Substitutions in a minibinder against an S24 family peptidase

The target is an S24 family peptidase from Desulfovibrionaceae, possibly a single domain of the full protein. Its site consists of largely nonpolar strands, bordered by a short helical stretch and by charged loops.

Target sequence: RKGNPRDMVLMRVSGDSMEPEIMDNDIVLIDQGKRDVTPGRLYAIGFDEAIYLKRIDILPGKVILKSTNAAYPPVELDTRGDCEDAFRVIGRVLGCGREYK

The starting binder, a 68-residue minibinder: QFDNFAIPFEEFEDIYNAEPKEKEKKRKKLLKKVFKKYKNLSEEEKKEIKKQFEEYLKIFVKFYKELQ

Predicted complex (target, then binder):
Amino acid sequence: RKGNPRDMVLMRVSGDSMEPEIMDNDIVLIDQGKRDVTPGRLYAIGFDEAIYLKRIDILPGKVILKSTNAAYPPVELDTRGDCEDAFRVIGRVLGCGREYK
Amino acid sequence: QFDNFAIPFEEFEDIYNAEPKEKEKKRKKLLKKVFKKYKNLSEEEKKEIKKQFEEYLKIFVKFYKELQ
Repeated sequence: RKGNPRDMVLMRVSGDSMEPEIMDNDIVLIDQGKRDVTPGRLYAIGFDEAIYLKRIDILPGKVILKSTNAAYPPVELDTRGDCEDAFRVIGRVLGCGREYK
Repeated sequence: QFDNFAIPFEEFEDIYNAEPKEKEKKRKKLLKKVFKKYKNLSEEEKKEIKKQFEEYLKIFVKFYKELQ
């Protein structure tokens, strides 16, 4: 799977919401040109002025943001109202890298 | 939660593809941009940022080779 390198960024992960899939201090590659949601894929999400990693389910009238770590419950967002929280897809996570300890 | 500092992939690509004599100059320039994101850095904090910067470069190489 190829993307446009000009749309890509590297970011360091802080926190454990995607453990064990993605660990604290991992570096992720994000393609900001891939914002269309494909179920089961991992995305960088802008929400309340912070950036999170989530998987996205799209259902009638709502979106569900899911973490891999079960300690973090899914977040449901209503997509039918005009008072939605600020929520945007920043890009698709293409990969995760870490150095040996 | 993410660190708010995202580094464009192109910045590392530019370093990687530079002539050997230009690579260190380009690395220092990018590292200077990184340091500008912070204020009042101690010498210990600068060492840590430099270490993390080297980790970014190594991880970039892995991704860049996969994308070829």

The target's strands contribute Met8 to Arg12, Ile27 to Leu29, Ile51, and Gly95 to Gly97, while the border includes Pro5, Arg6, Arg98 and Glu99. All structures and changes in binding described here are predictions, not measurements. Each design makes one substitution in the baseline, which is the best binder up to that point.

A6I, in the binder's opening loop, is predicted to bind more tightly than the starting sequence. Ala6 rests against the target's Val9 and Met11, and isoleucine keeps those partners, probably covering them more fully with its larger nonpolar side chain. The gain comes even though the binder's Phe2 loses contact with target Val13 and Leu53. Ile6 enters the baseline.

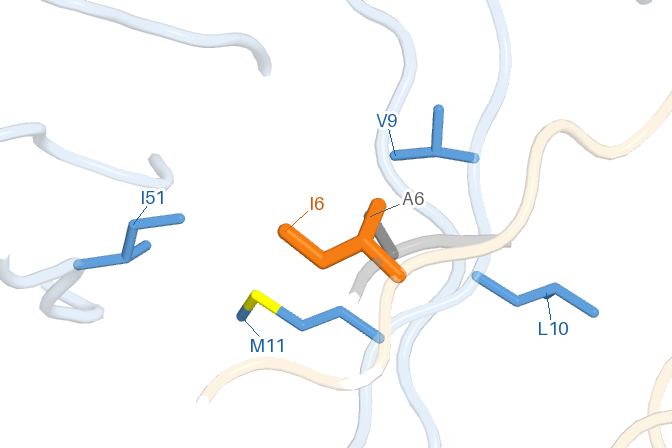
A6I beside target Val9, Leu10, Met11 and Ile51, with the old side chain in gray, the new one in orange and the target's residues in blue. Only one of the repeated predictions is pictured each time, with dashes for its possible hydrogen bonds; the text follows the consensus of the predictions, so the two can differ.

With F12Y, in the first helix, the modelled interaction gets much weaker. Either ring lies against the target's Leu10, but the binder's Tyr56 now loses its contact with target Met11. The added hydroxyl may be hard to accommodate in a tight, nonpolar space, although the contacts alone do not account for so large a drop. The baseline keeps Phe12.

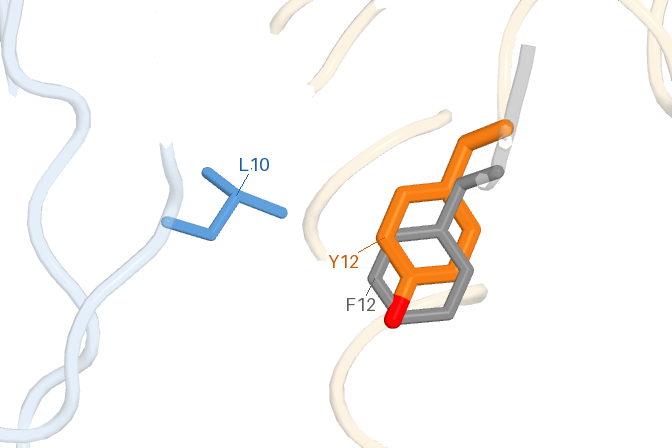
F12Y shown with the target's Leu10.

E10N leaves predicted binding about where it is, and is not adopted. Glu10, in the first helix, lies along the target's Arg6 and forms a salt bridge with it. Asparagine still touches the arginine but has no charge to pair with it. The salt bridge therefore seems to contribute little, as is common for ion pairs open to water.

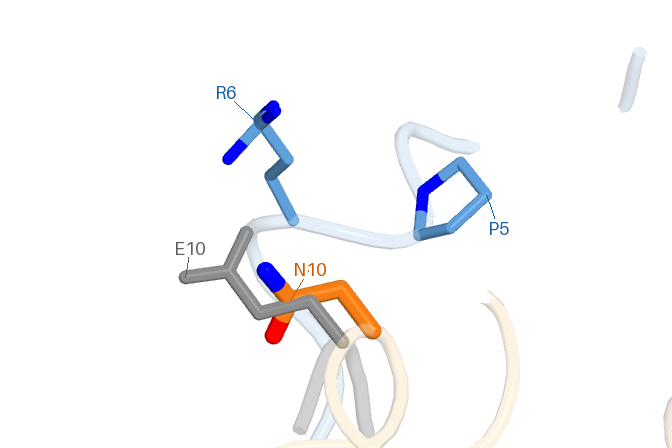
E10N next to target Pro5 and Arg6.

The design carrying F9I is predicted to bind worse and is set aside. Phe9, in the first helix, sits among the target's Pro5, Met8, Leu10 and Leu29, with a hydrogen bond between its backbone and that of Met8. Isoleucine preserves the bond but no longer reaches Leu10, and the binder's Leu67 comes away from Met8. A shorter, branched side chain apparently fills this patch less well than a ring.

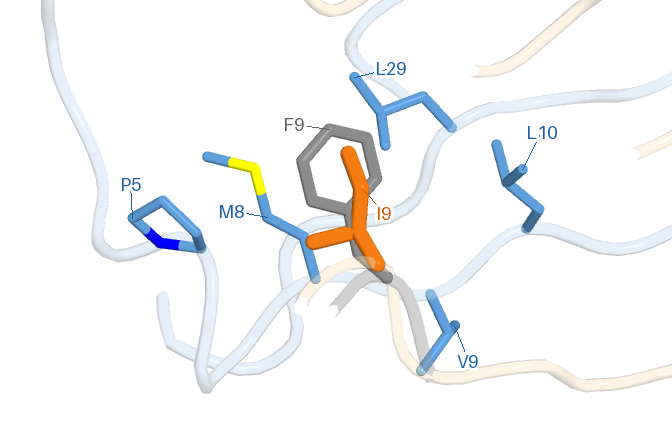
F9I among target Pro5, Met8, Val9, Leu10 and Leu29.

F63Y, in the third helix, makes the modelled interaction far weaker. Phe63 covers the target's Leu10, Leu29, Gly95 and Cys96. Tyrosine retains all of this and adds hydrogen bonds to the backbone of Gly95 and Cys96, while binder Leu67 picks up target Lys2. A plausible explanation is that burying the hydroxyl costs more, in lost hydration or in strain, than the new bonds repay. Phe63 stays.

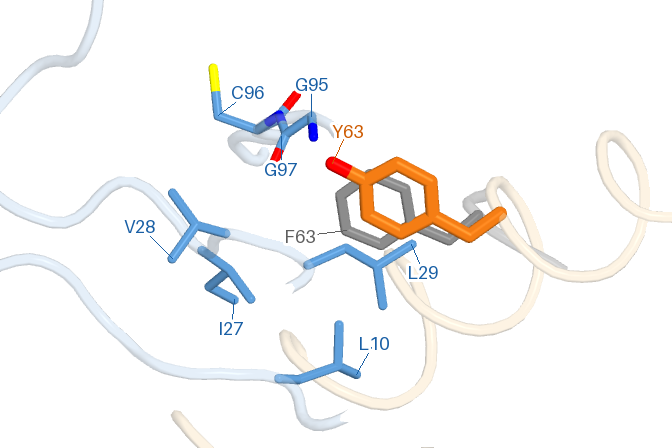
F63Y with target Leu10, Ile27 to Leu29, and Gly95 to Gly97.

After I7T, the binder is predicted to bind more weakly, so Ile7 is retained. This loop residue meets the target's Leu10 through a hydrogen bond between backbones, which threonine also makes. The losses lie elsewhere: binder Glu10 gives up its salt bridge to target Arg6, and binder Tyr56 its contact with target Met11. The isoleucine side chain may help hold the surrounding parts of the binder in position.

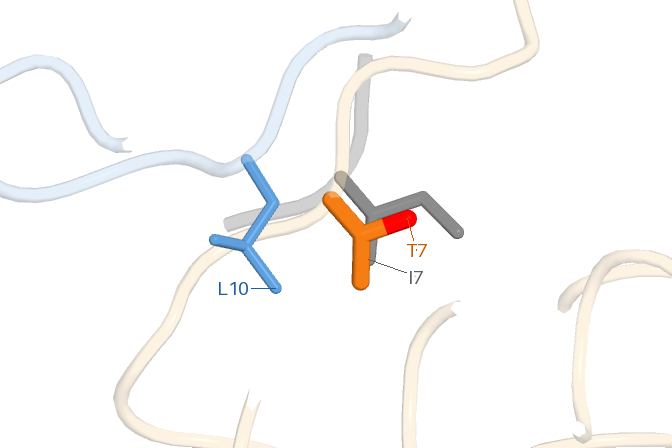
I7T alongside the target's Leu10.

With F12L, the modelled interaction gets stronger. Leucine touches the target's Leu10 just as phenylalanine does. Elsewhere, binder Phe63 extends its contacts to target Ile27 and Val28, and binder Glu10 gains target Pro5 while losing the Arg6 salt bridge. Taken with F12Y, this suggests a confined, nonpolar position where a smaller side chain lets the binder settle closer. Leu12 joins Ile6 in the baseline.

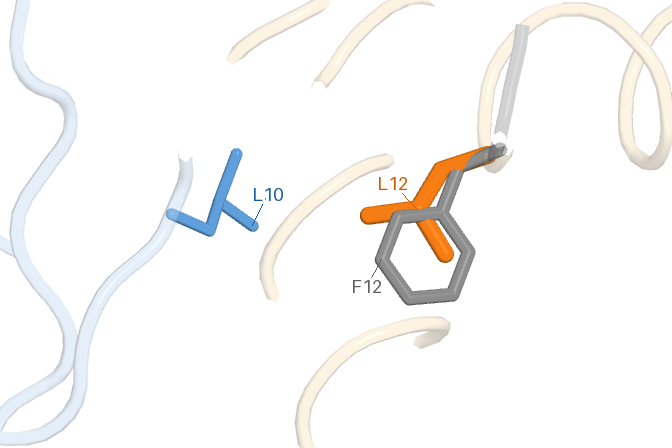
F12L shown with the target's Leu10.

N4Y, in the opening loop, brings no appreciable change in predicted binding. Asn4 leans on the target's Met11, whereas tyrosine lies against target Ile51 and hydrogen bonds to its backbone. Exchanging one partner for another seems to be an even trade, and Asn4 remains.

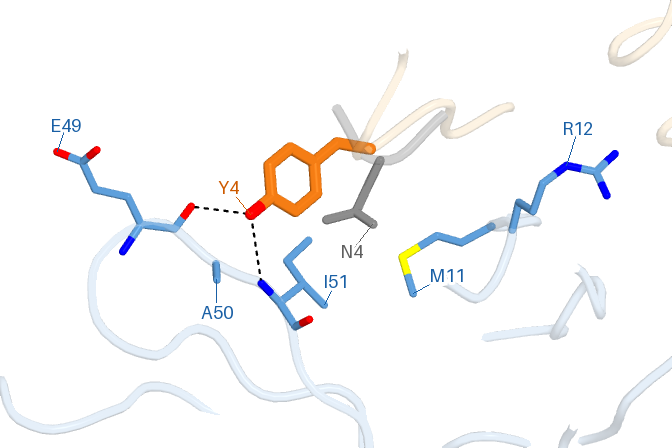
N4Y near target Met11, Arg12, Glu49, Ala50 and Ile51.

The E55W design is predicted to bind worse than the baseline. Glu55, in the third helix, forms a salt bridge with the target's Arg12 but also sits near the like charge of target Glu99. Tryptophan removes that repulsion and spreads over target Arg12, Asn25, Ile27 and Glu99, while the binder's Asp3 pairs with Arg12 instead. A bulky ring in these mostly polar surroundings evidently may not make up for the original ion pair. Glu55 is kept.

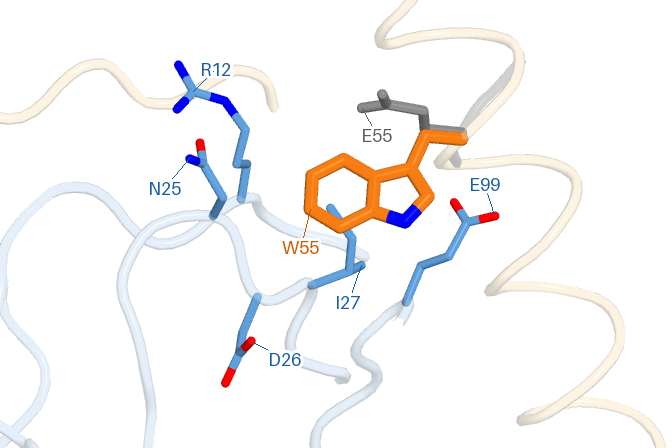
E55W with target Arg12, Asn25, Asp26, Ile27 and Glu99.

F9W is predicted to bind about as well as the baseline and is not carried forward. Tryptophan keeps phenylalanine's contacts with the target's Pro5, Met8, Leu10 and Leu29, along with the backbone hydrogen bond, and binder Gln52 now touches target Arg12. The patch appears to have room for a larger ring without rewarding the extra bulk.

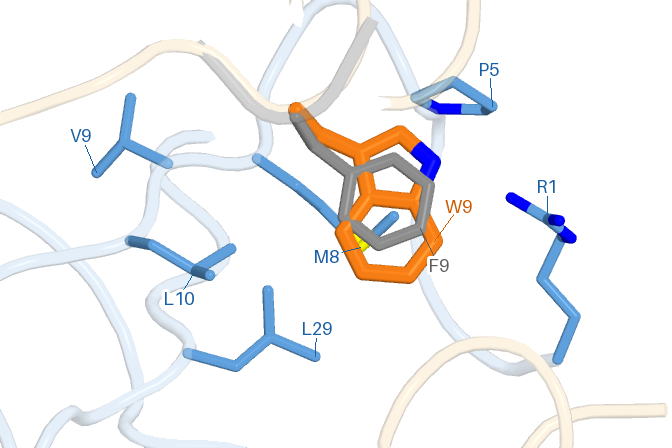
F9W among target Arg1, Pro5, Met8, Val9, Leu10 and Leu29.

I6V leaves the modelled interaction essentially unchanged. Valine lies on the target's Val9 and Met11 as isoleucine does, though binder Ile59 loses touch with target Glu99. Given the earlier comparison with alanine, either branched nonpolar side chain seems large enough to cover this spot. The baseline continues with Ile6.

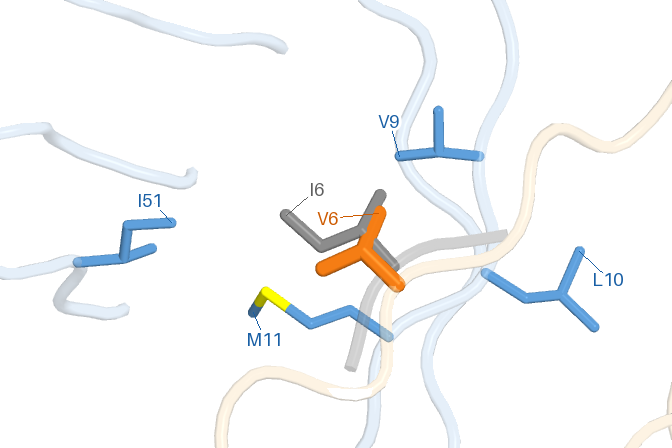
I6V beside target Val9, Leu10, Met11 and Ile51.

For N4F, predicted binding is much the same as the baseline's. Asparagine's contact with the target's Met11 disappears, and phenylalanine finds no lasting partner on the target. Since neither aromatic replacement makes a difference, position 4 probably adds little to the interface. The substitution is dropped.

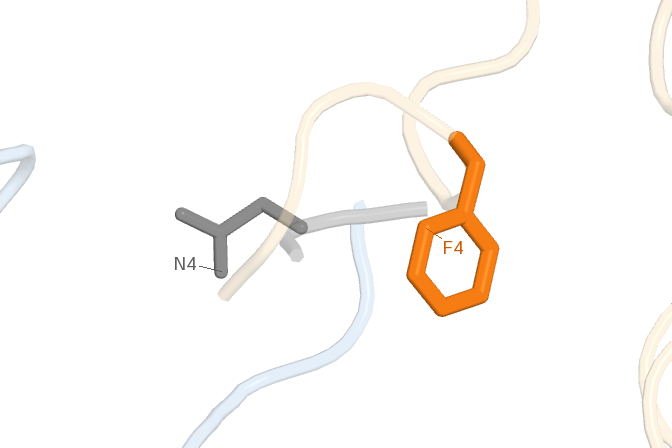
N4F with the old binder overlaid on the new pose and no target residue near enough to be drawn.

The F9Y design is predicted to bind better. Tyrosine has the same target partners as phenylalanine, Pro5, Met8, Leu10 and Leu29, and the same backbone hydrogen bond, while binder Lys62 gains a contact with target Gly97. The local contacts do not explain the improvement. One possibility is that the ring covers the nonpolar patch while its hydroxyl stays within reach of water. Tyr9 is added to the baseline, alongside Ile6 and Leu12.

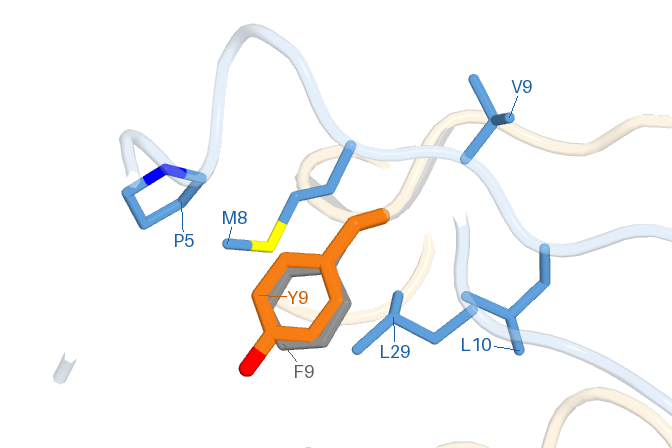
F9Y among target Pro5, Met8, Val9, Leu10 and Leu29.

I59V, in the third helix, has little effect on the modelled interaction. Ile59 touches the target's Ile27, Gly97, Arg98 and Glu99, and the shorter valine reaches all but Glu99. That contact looks dispensable, but with nothing gained the baseline keeps isoleucine.

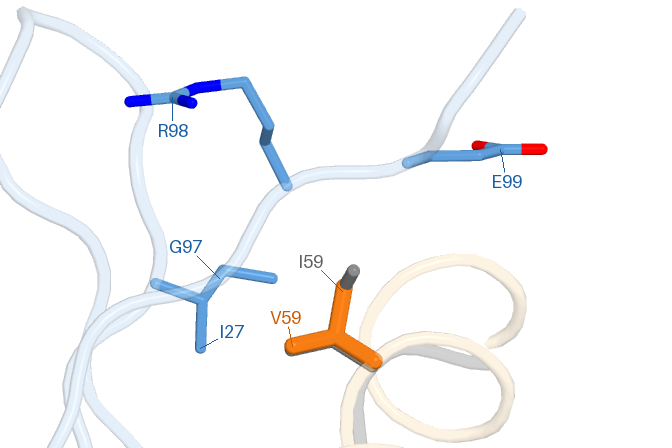
I59V with target Ile27, Gly97, Arg98 and Glu99.

With F60K, the binder is predicted to bind far more weakly. Phe60, in the third helix, only grazes the target's Leu10, yet the lysine version cannot be placed reliably on the target, so its contacts are unknown. The ring probably supports the binder's own hydrophobic core, where a charge could disturb the fold that presents the binding face. Phe60 is left in place.

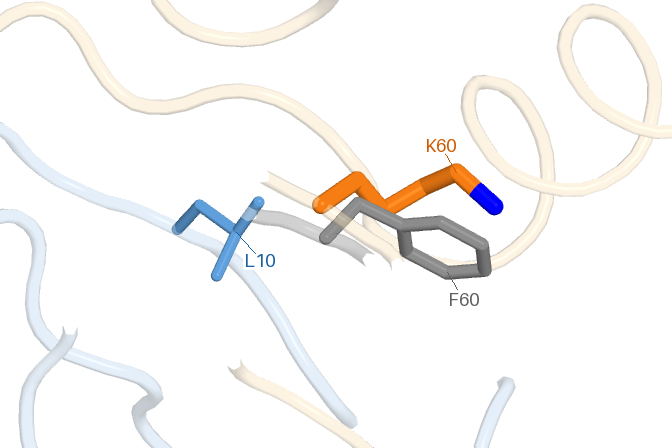
F60K shown with the target's Leu10.

E10Y is predicted to bind neither better nor worse to any clear degree. In the current baseline, Glu10 touches the target's Pro5 and Arg6. Tyrosine touches only Arg6, and binder Glu55 gains a contact with target Ile27. As with E10N, this position at the border of the site seems tolerant of quite different side chains. Glu10 stays.

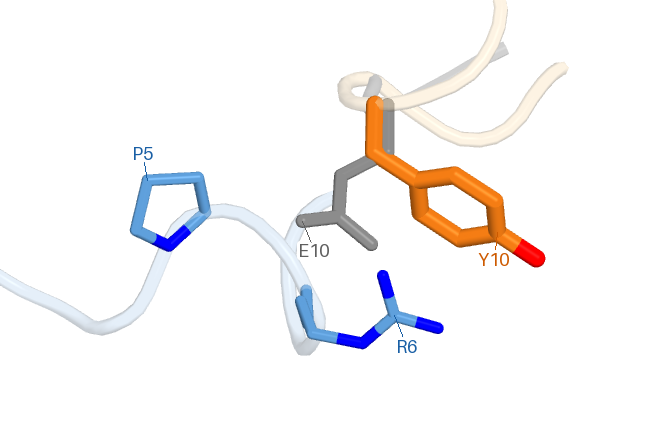
E10Y next to target Pro5 and Arg6.

The modelled interaction holds roughly steady with K58R. Lys58, in the third helix, forms a salt bridge with the target's Glu99, and arginine keeps the bridge while also lying against that residue. Binder Glu55 and Leu67 gain contacts with target Ile27 and Lys2, respectively. Either positive side chain appears to serve, and Lys58 is retained.

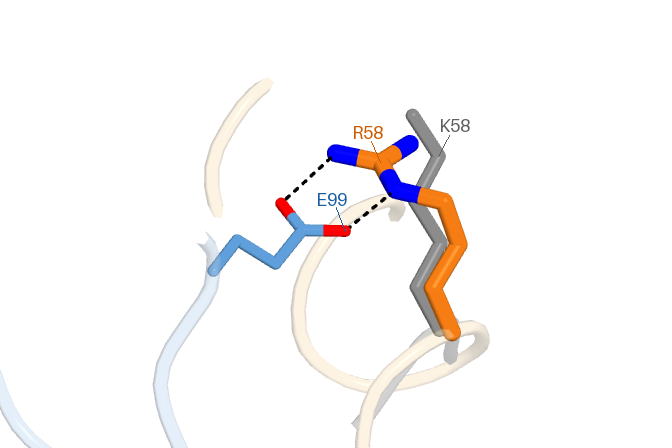
K58R beside the target's Glu99.

F63L makes the modelled interaction weaker and is not kept. Phe63 now spans the target's Leu10, Ile27, Val28, Leu29, Gly95 and Cys96, whereas leucine loses the whole stretch from Ile27 to Leu29. Binder Ile6 also parts from target Met11, and binder Lys62 loses both its hydrogen bond to the backbone of target Cys96 and its contact with Gly97. Together with F63Y, this points to a need for a side chain that is both broad and nonpolar.

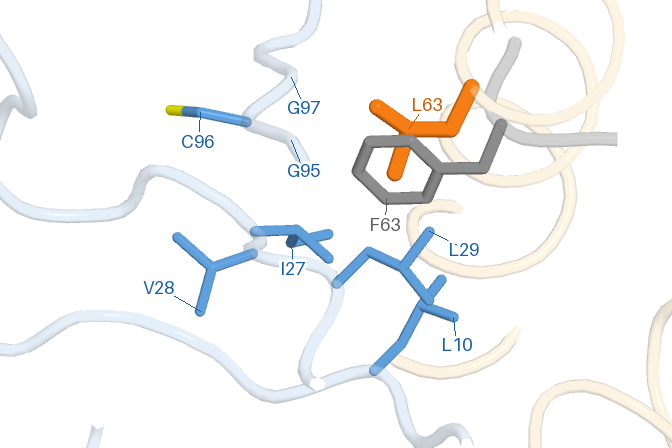
F63L with target Leu10, Ile27 to Leu29, and Gly95 to Gly97.

The best design overall combines A6I, F12L and F9Y. It is predicted to bind much more tightly than the starting binder, and its interface is modelled with confidence.

Final sequence: QFDNFIIPYEELEDIYNAEPKEKEKKRKKLLKKVFKKYKNLSEEEKKEIKKQFEEYLKIFVKFYKELQ

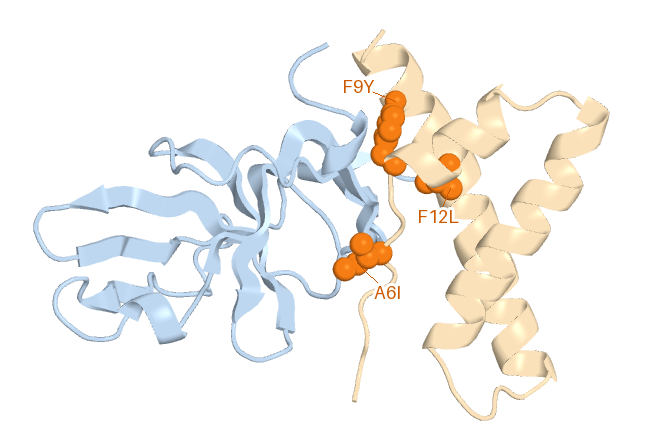
The whole final complex, with the target in pale blue, the binder in pale orange and the side chains changed by A6I, F9Y and F12L as orange spheres.

The predictions favor a binder that covers the nonpolar strands around the target's Leu10 with closely fitted side chains. On the binder's opening loop and first helix, that means isoleucine or valine at position 6, an aromatic ring at 9, with tyrosine the best of those tried, and leucine ahead of either ring at 12. The backbones of binder residues 7 and 9 hydrogen bond to those of target Leu10 and Met8. On the third helix, the predictions favor phenylalanine at 63 and accept isoleucine or valine at 59, while Tyr56, which is never varied, lies across target Leu10 to Arg12 and Ile27. Around this center, binder Glu55 pairs with target Arg12 and Lys101, and lysine or arginine at 58 pairs with target Glu99. Binder positions 4 and 10 tolerate the replacements tried.

The predictions disfavor tyrosine at binder positions 12 and 63, a smaller aliphatic side chain in place of the ring at 9 or 63, and tryptophan at 55. They also argue against polar replacements for Ile7 and Phe60, whose side chains seem to matter despite having little direct contact with the target.